Client: My target is a STAS domain-containing protein from Micrococcales, possibly just one domain of it. The site is mostly helical, with nonpolar side chains alongside several arginines and aspartates.

The target sequence is MATIVSAPDLTLTHPVTSIGLPSGGRLDAAAVLSLRGPVATAVADGPVLVLLDVSGVDGVSPSGIAGLLDLLRVVRSRGGDLRIFGASTAVQHAFTALGLDAVARVYGGHDEARGLLASRAS

My starting minibinder, 68 residues long, is SSNYSNYAKIGRENFPEIKKEVEKYRSKEPLKKLLKFLKENDDLGFSDKEKIYKAYYIYYLIIKLLLR

The predicted pose of the binder on its target:
Amino acid sequence: MATIVSAPDLTLTHPVTSIGLPSGGRLDAAAVLSLRGPVATAVADGPVLVLLDVSGVDGVSPSGIAGLLDLLRVVRSRGGDLRIFGASTAVQHAFTALGLDAVARVYGGHDEARGLLASRAS
Amino acid sequence: SSNYSNYAKIGRENFPEIKKEVEKYRSKEPLKKLLKFLKENDDLGFSDKEKIYKAYYIYYLIIKLLLR
């Protein structure tokens, strides 16, 4: 940490939390419903960087994307951000078709998502 | 309440406002892509009207995220 005093908006000081989805399921409305509690808890005390692991996801529904976009809005409204990692090729194609890639970055793995925050975001 | 209630309800109940905001943008290509995807990936057999509400709502969310 190089600077702490008069820099109130340093993203380097935001807590980071990781949340995963169950293996072998779809990113649908029910899956996003399961994320709302953990995310609400994570952002309750201020801005947070949420790392969402979708490596277990086999498919995506439009209702799941709507829910995920709304979740992204919630996290950003609290001053944080949501990064997604681990998407299969099929899941990435669905993200692109539904426009998620216009508003959210998708990473190959956890270390890339977290390493980009720790090494390049500073 | 539940995720299901929020998304379907918000899109339907706020459709005049959502439609107005979405239609300010001259590009209709993202909306056409969304409608095509919803038609091709409709596991639950949503009506045509429900697909339209969902497509507009998804695009509305994307627009709001891009502007903020």

Consultant: Every structure and effect here is computed, and none is confirmed by experiment. Each candidate is compared with the template, meaning the best design so far.

Client: Take binder Asn6 to Asp first. The asparagine sits in a loop with no stable target contact.

Consultant: That is predicted to be harmless. Asp6 finds no partner either, which probably explains it, although binder Tyr4 now meets target Ala29. The template stays.

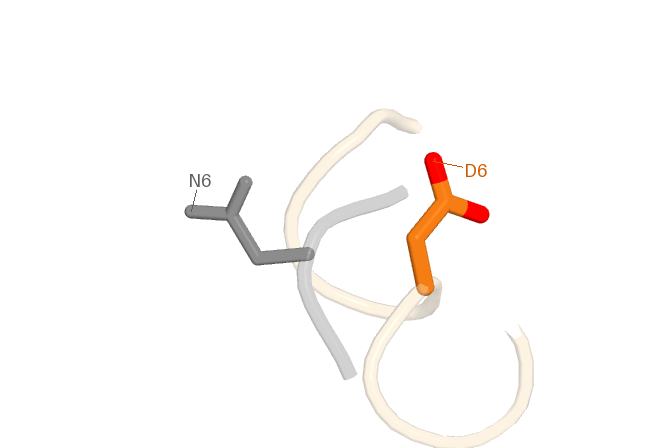
Binder Asn6 (gray) to Asp (orange), with the old binder laid onto the new pose; target residues, blue in close-ups, are too distant to appear. These views use one predicted model apiece and draw its polar contacts as dashes; the text goes by what most predictions agree on, which may be fewer bonds.

Client: What about Leu65 to Lys? In the binder's third helix, this leucine lies against target Leu69, Leu72, Arg73 and Val103.

Consultant: A predicted loss, so Leu65 stays. The candidate cannot be placed reliably on the target, leaving its contacts unknown. A positive charge presumably fits poorly among nonpolar side chains and beside an arginine.

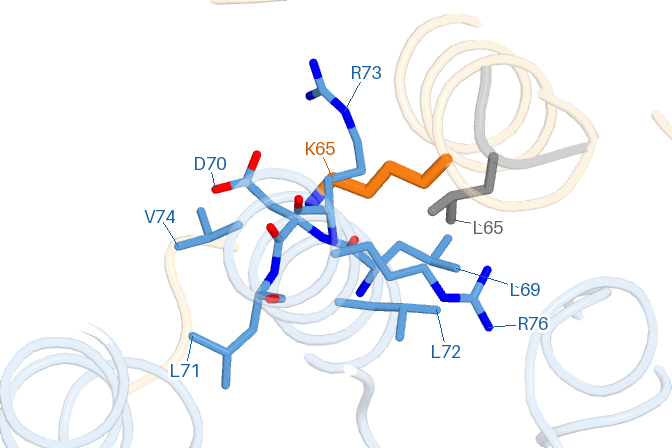
Binder Leu65 to Lys, laid onto the template's pose, with target residues including Leu69, Leu72 and Arg73.

Client: And Pro30 to Ser, in the binder's second helix? The proline has no lasting contact with the target.

Consultant: Predicted binding is about the same. Serine also stays clear of the target. Elsewhere, binder Asn41 gains a backbone hydrogen bond to target Arg26 and binder Asp42 meets target Pro62, without evident benefit. Pro30 remains.

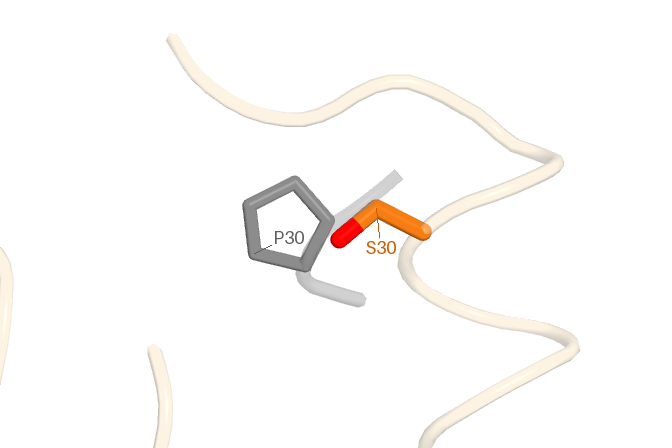
Binder Pro30 to Ser, with no target residue near enough to draw.

Client: Binder Lys54, in the third helix, hydrogen-bonds to target Ser63. How does Lys54 to Leu fare?

Consultant: It is predicted to boost binding greatly, and this candidate becomes the template. Leucine gives up the hydrogen bond and rests against target Pro62. Covering that nonpolar ring is probably worth more than a polar bond that competes with water and restrains a flexible lysine.

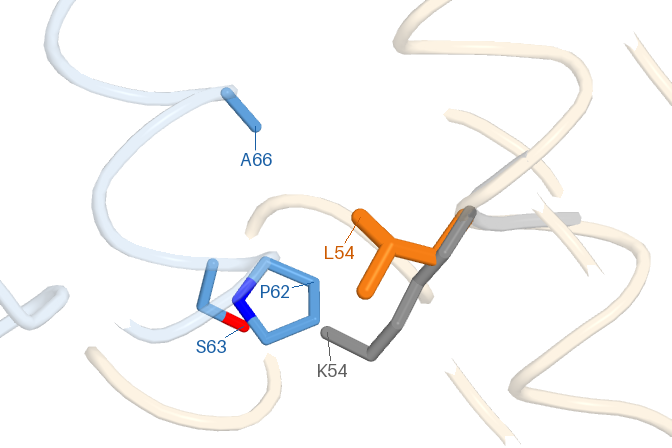
Binder Lys54 to Leu, beside target Pro62, Ser63 and Ala66.

Client: Binder Leu38, in the second helix, also touches target Pro62. What does Leu38 to Val do?

Consultant: It brings a predicted gain and joins the template. Valine still touches Pro62, while its neighbours shift. Binder Phe37 trades target Ala94 and Ala97 for Ser61, binder Asn41 reaches target Pro62, and binder Asp43 swaps its salt bridge with target Arg26 for a hydrogen bond to Ser61. The shorter side chain may let this stretch settle more snugly around the proline.

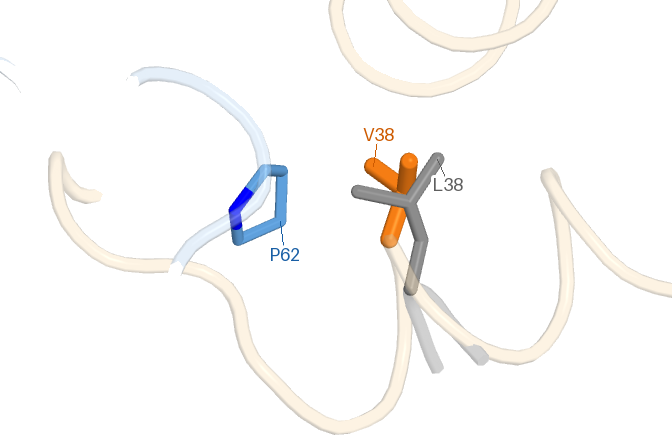
Binder Leu38 to Val, next to target Pro62.

Client: Consider Tyr4 to Lys, in the binder's opening loop. The tyrosine only grazes target Arg36.

Consultant: The edit is predicted to be harmless, and the template is unchanged. Lysine holds no stable contact, suggesting that the glancing touch contributes little.

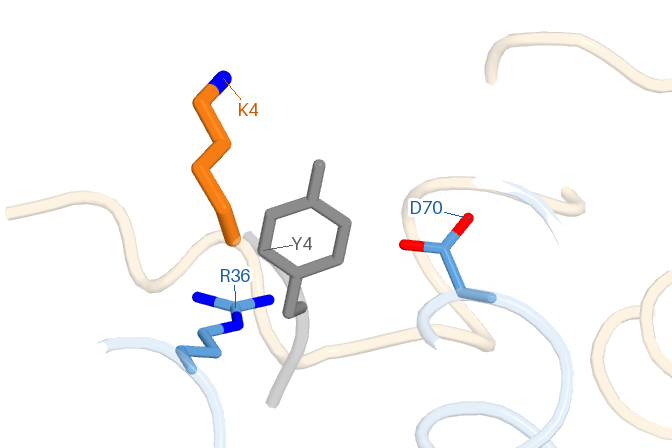
Binder Tyr4 to Lys, with target Arg36 and Asp70.

Client: And the opposite charge, binder Tyr4 to Glu, by that same arginine?

Consultant: Neither a gain nor a loss is predicted, so Tyr4 stays. Glutamate makes a backbone hydrogen bond to target Arg36, but such a bond may simply replace one with water. The position appears to accept either charge.

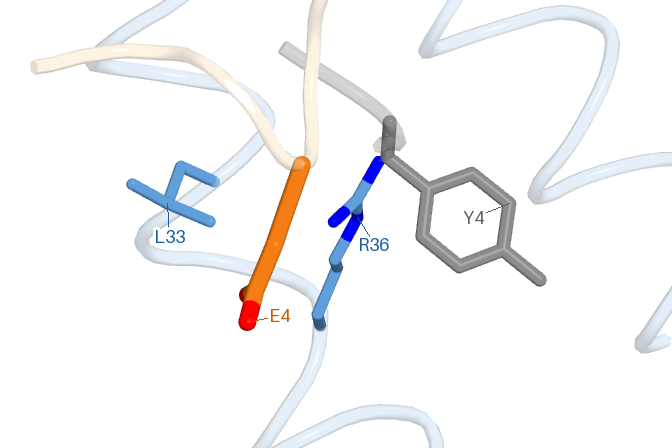
Binder Tyr4 to Glu, with the old binder laid onto the new pose, near target Leu33 and Arg36.

Client: Binder Phe37, in the second helix, now contacts target Val60, Ser61, Pro62, Ile65 and Leu98. What about Phe37 to Tyr?

Consultant: Predicted binding holds level, and the edit is not kept. Tyrosine lies against target Ala94, Ala97 and Leu98. Binder Ile62 gains target Gly99, while binder Leu66 loses target Ala102. One set of contacts seems to substitute for the other.

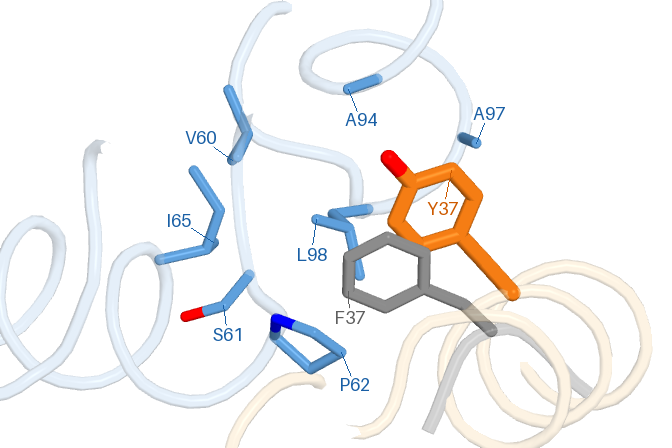
Binder Phe37 to Tyr, among target residues including Pro62, Ala94, Ala97 and Leu98.

Client: How about Lys33 to Leu? From the binder's second helix, the lysine just brushes target Ala97 and Leu98.

Consultant: This one is predicted to be harmless. Leucine brushes the same pair just as lightly, so it probably buries too little surface to matter. The template keeps Lys33.

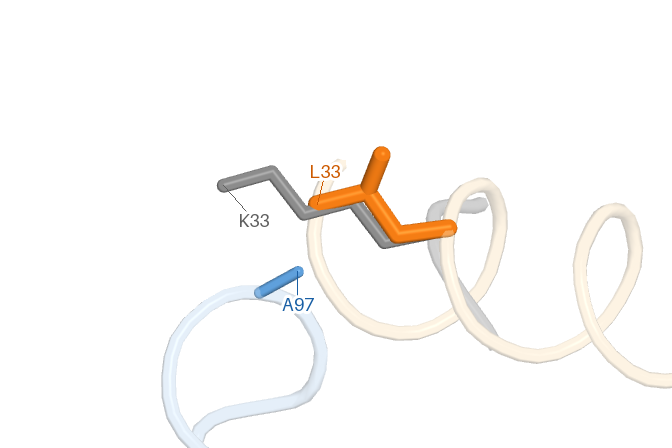
Binder Lys33 to Leu, near target Ala97.

Client: What of binder Phe37 to Ala? That removes the ring lying between target Pro62, its neighbours and Leu98.

Consultant: Little change is predicted, and the template stands. Alanine touches target Ala97 and Leu98. Binder Ile62 gains target Gly99, while binder Asp43 and Leu66 stop pressing against target Ser61 and Ala102, respectively. The ring looks dispensable despite its broad reach, which its contacts alone do not explain.

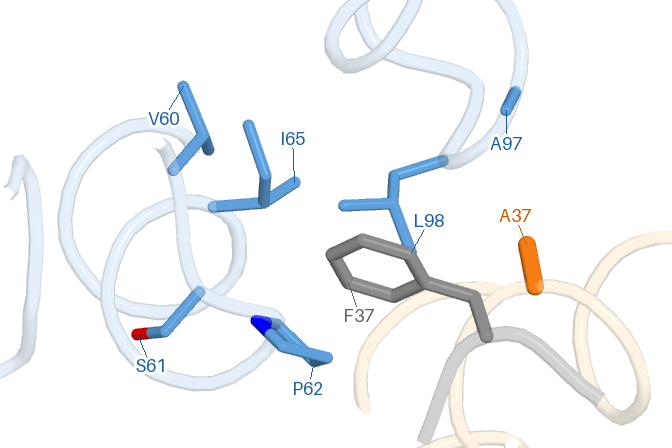
Binder Phe37 to Ala, with target residues including Pro62, Ile65, Ala97 and Leu98.

Client: Binder Ser5, in the opening loop, scarcely reaches target Ala29. What happens with Ser5 to Ile?

Consultant: The edit is predicted to be helpful and is carried forward. Isoleucine nestles against target Leu33 and Arg36, although binder Asp43 loses its hold on target Ser61, hydrogen bond included. Arginine has a hydrocarbon stem beneath its charged tip, and together with the leucine it likely offers a nonpolar patch that serine cannot cover.

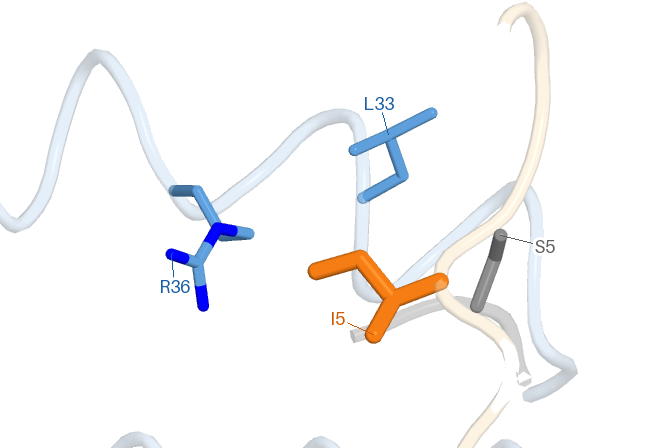
Binder Ser5 to Ile, beside target Leu33 and Arg36.

Client: And binder Lys33 to Trp? In this template the lysine only skims target Ala97.

Consultant: That is predicted to diminish binding, so it is dropped. Tryptophan finds no stable contact, and binder Leu34 loses target Leu98, though binder Leu44 meets target Ala29. Since leucine is tolerated here, bulk disturbing the neighbouring fit is a likelier cause than the missing charge.

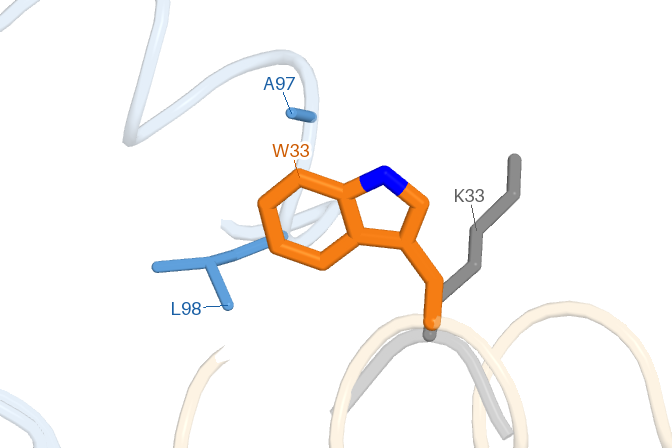
Binder Lys33 to Trp, with target Ala97 and Leu98.

Client: What does binder Phe37 to His do? The phenylalanine still spans target Val60, Ser61, Pro62, Ile65 and Leu98.

Consultant: The prediction is neutral, and Phe37 stays. Histidine touches target Ala97 and Leu98. Again, binder Ile62 gains target Gly99 and binder Leu66 loses target Ala102. Every residue tried here reaches Leu98, which may be all this position needs.

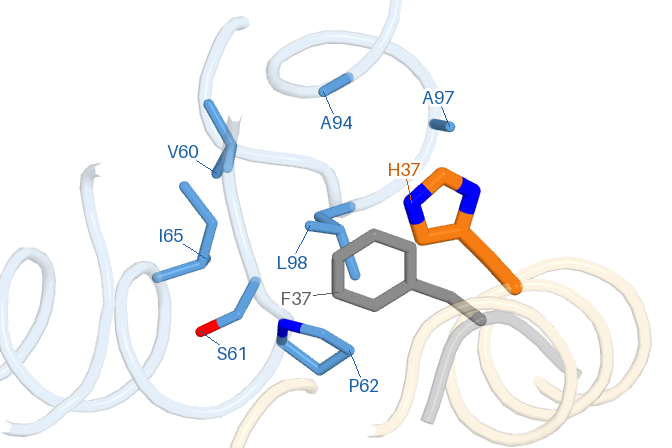
Binder Phe37 to His, among target residues including Pro62, Ile65, Ala97 and Leu98.

Client: Binder Leu34, in the second helix, leans on target Leu98. How about Leu34 to Ile?

Consultant: It is predicted to be harmless, leaving the template as it is. Isoleucine keeps that contact, probably because it matches leucine in size and nonpolar character.

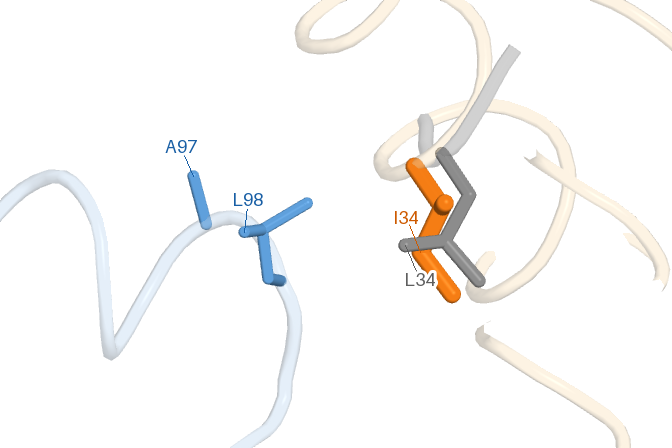
Binder Leu34 to Ile, next to target Ala97 and Leu98.

Client: Binder Tyr7, in the first helix, covers target Ser63, Ala66 and Gly67. What about Tyr7 to Lys?

Consultant: The edit is predicted to be harmful, so Tyr7 remains. Lysine keeps target Ala66 and forms a salt bridge with target Asp70, but leaves Ser63 and Gly67, and binder Ile5 loses target Leu33. Those small target residues likely present a shallow surface suited to a flat ring, and the charge pair apparently cannot compensate.

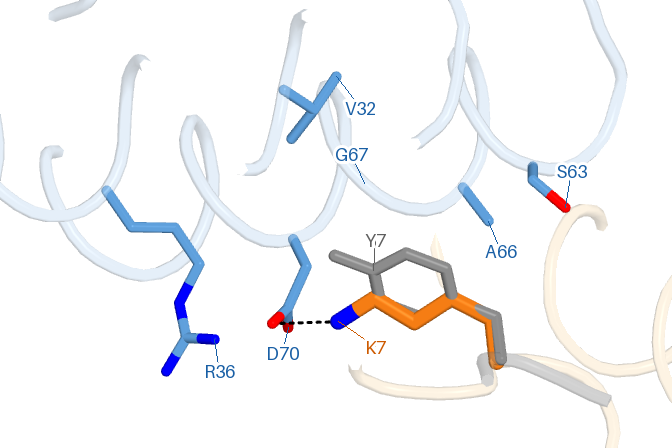
Binder Tyr7 to Lys, with target residues including Ser63, Ala66, Gly67 and Asp70.

Client: And binder Val38 to Trp, where the valine sits against target Pro62?

Consultant: A large predicted loss, and Val38 stays. Tryptophan still touches Pro62, but binder Phe37 moves from target Val60, Ser61 and Ile65 to Ala94 and Ala97, and binder Ile62 gains target Gly99. Similar shifts are tolerated when position 37 itself is edited, so crowding at the proline is the likelier cause. That fits the ranking by size: valine, then leucine, then tryptophan.

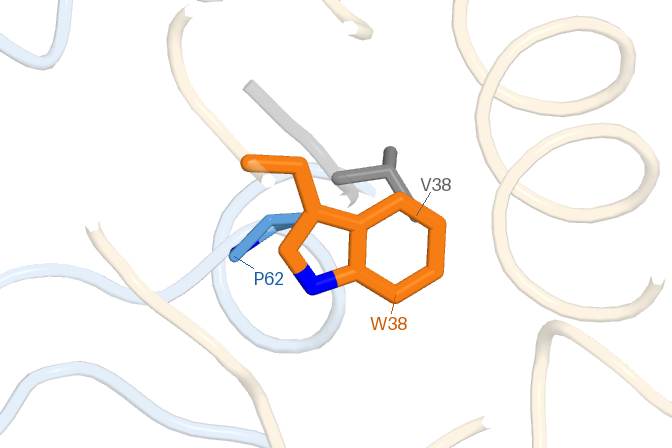
Binder Val38 to Trp, beside target Pro62.

Client: Which design ranks highest overall?

Consultant: The template carrying Lys54 to Leu, Leu38 to Val and Ser5 to Ile, with a large predicted gain over the start and a confidently modelled interface.

Its sequence is SSNYINYAKIGRENFPEIKKEVEKYRSKEPLKKLLKFVKENDDLGFSDKEKIYLAYYIYYLIIKLLLR

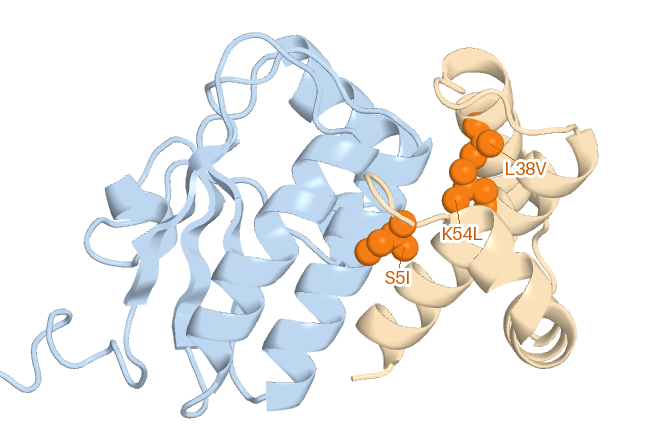
The whole final complex, with the target pale blue, the binder pale orange, and binder Ile5, Val38 and Leu54 as orange spheres.

Client: So what does this target want from a binder?

Consultant: The predictions favor nonpolar side chains of fitting size. Around target Pro62, that means leucine at binder position 54 and a compact valine at 38. They also favor isoleucine at binder position 5, against target Leu33 and Arg36, and tyrosine at 7, over target Ser63, Ala66 and Gly67.

Binder Leu65 suits the patch around target Leu69, Leu72 and Val103. Binder Ile58, Leu61, Ile62 and Leu66 extend that nonpolar face, though no candidate tests them. Binder positions 4, 6, 30 and 37 tolerate the edits tried, and 34 accepts isoleucine.

The predictions disfavor tryptophan at binder positions 33 and especially 38, and lysine at 7, 54 or 65, even where it offers a hydrogen bond or a salt bridge.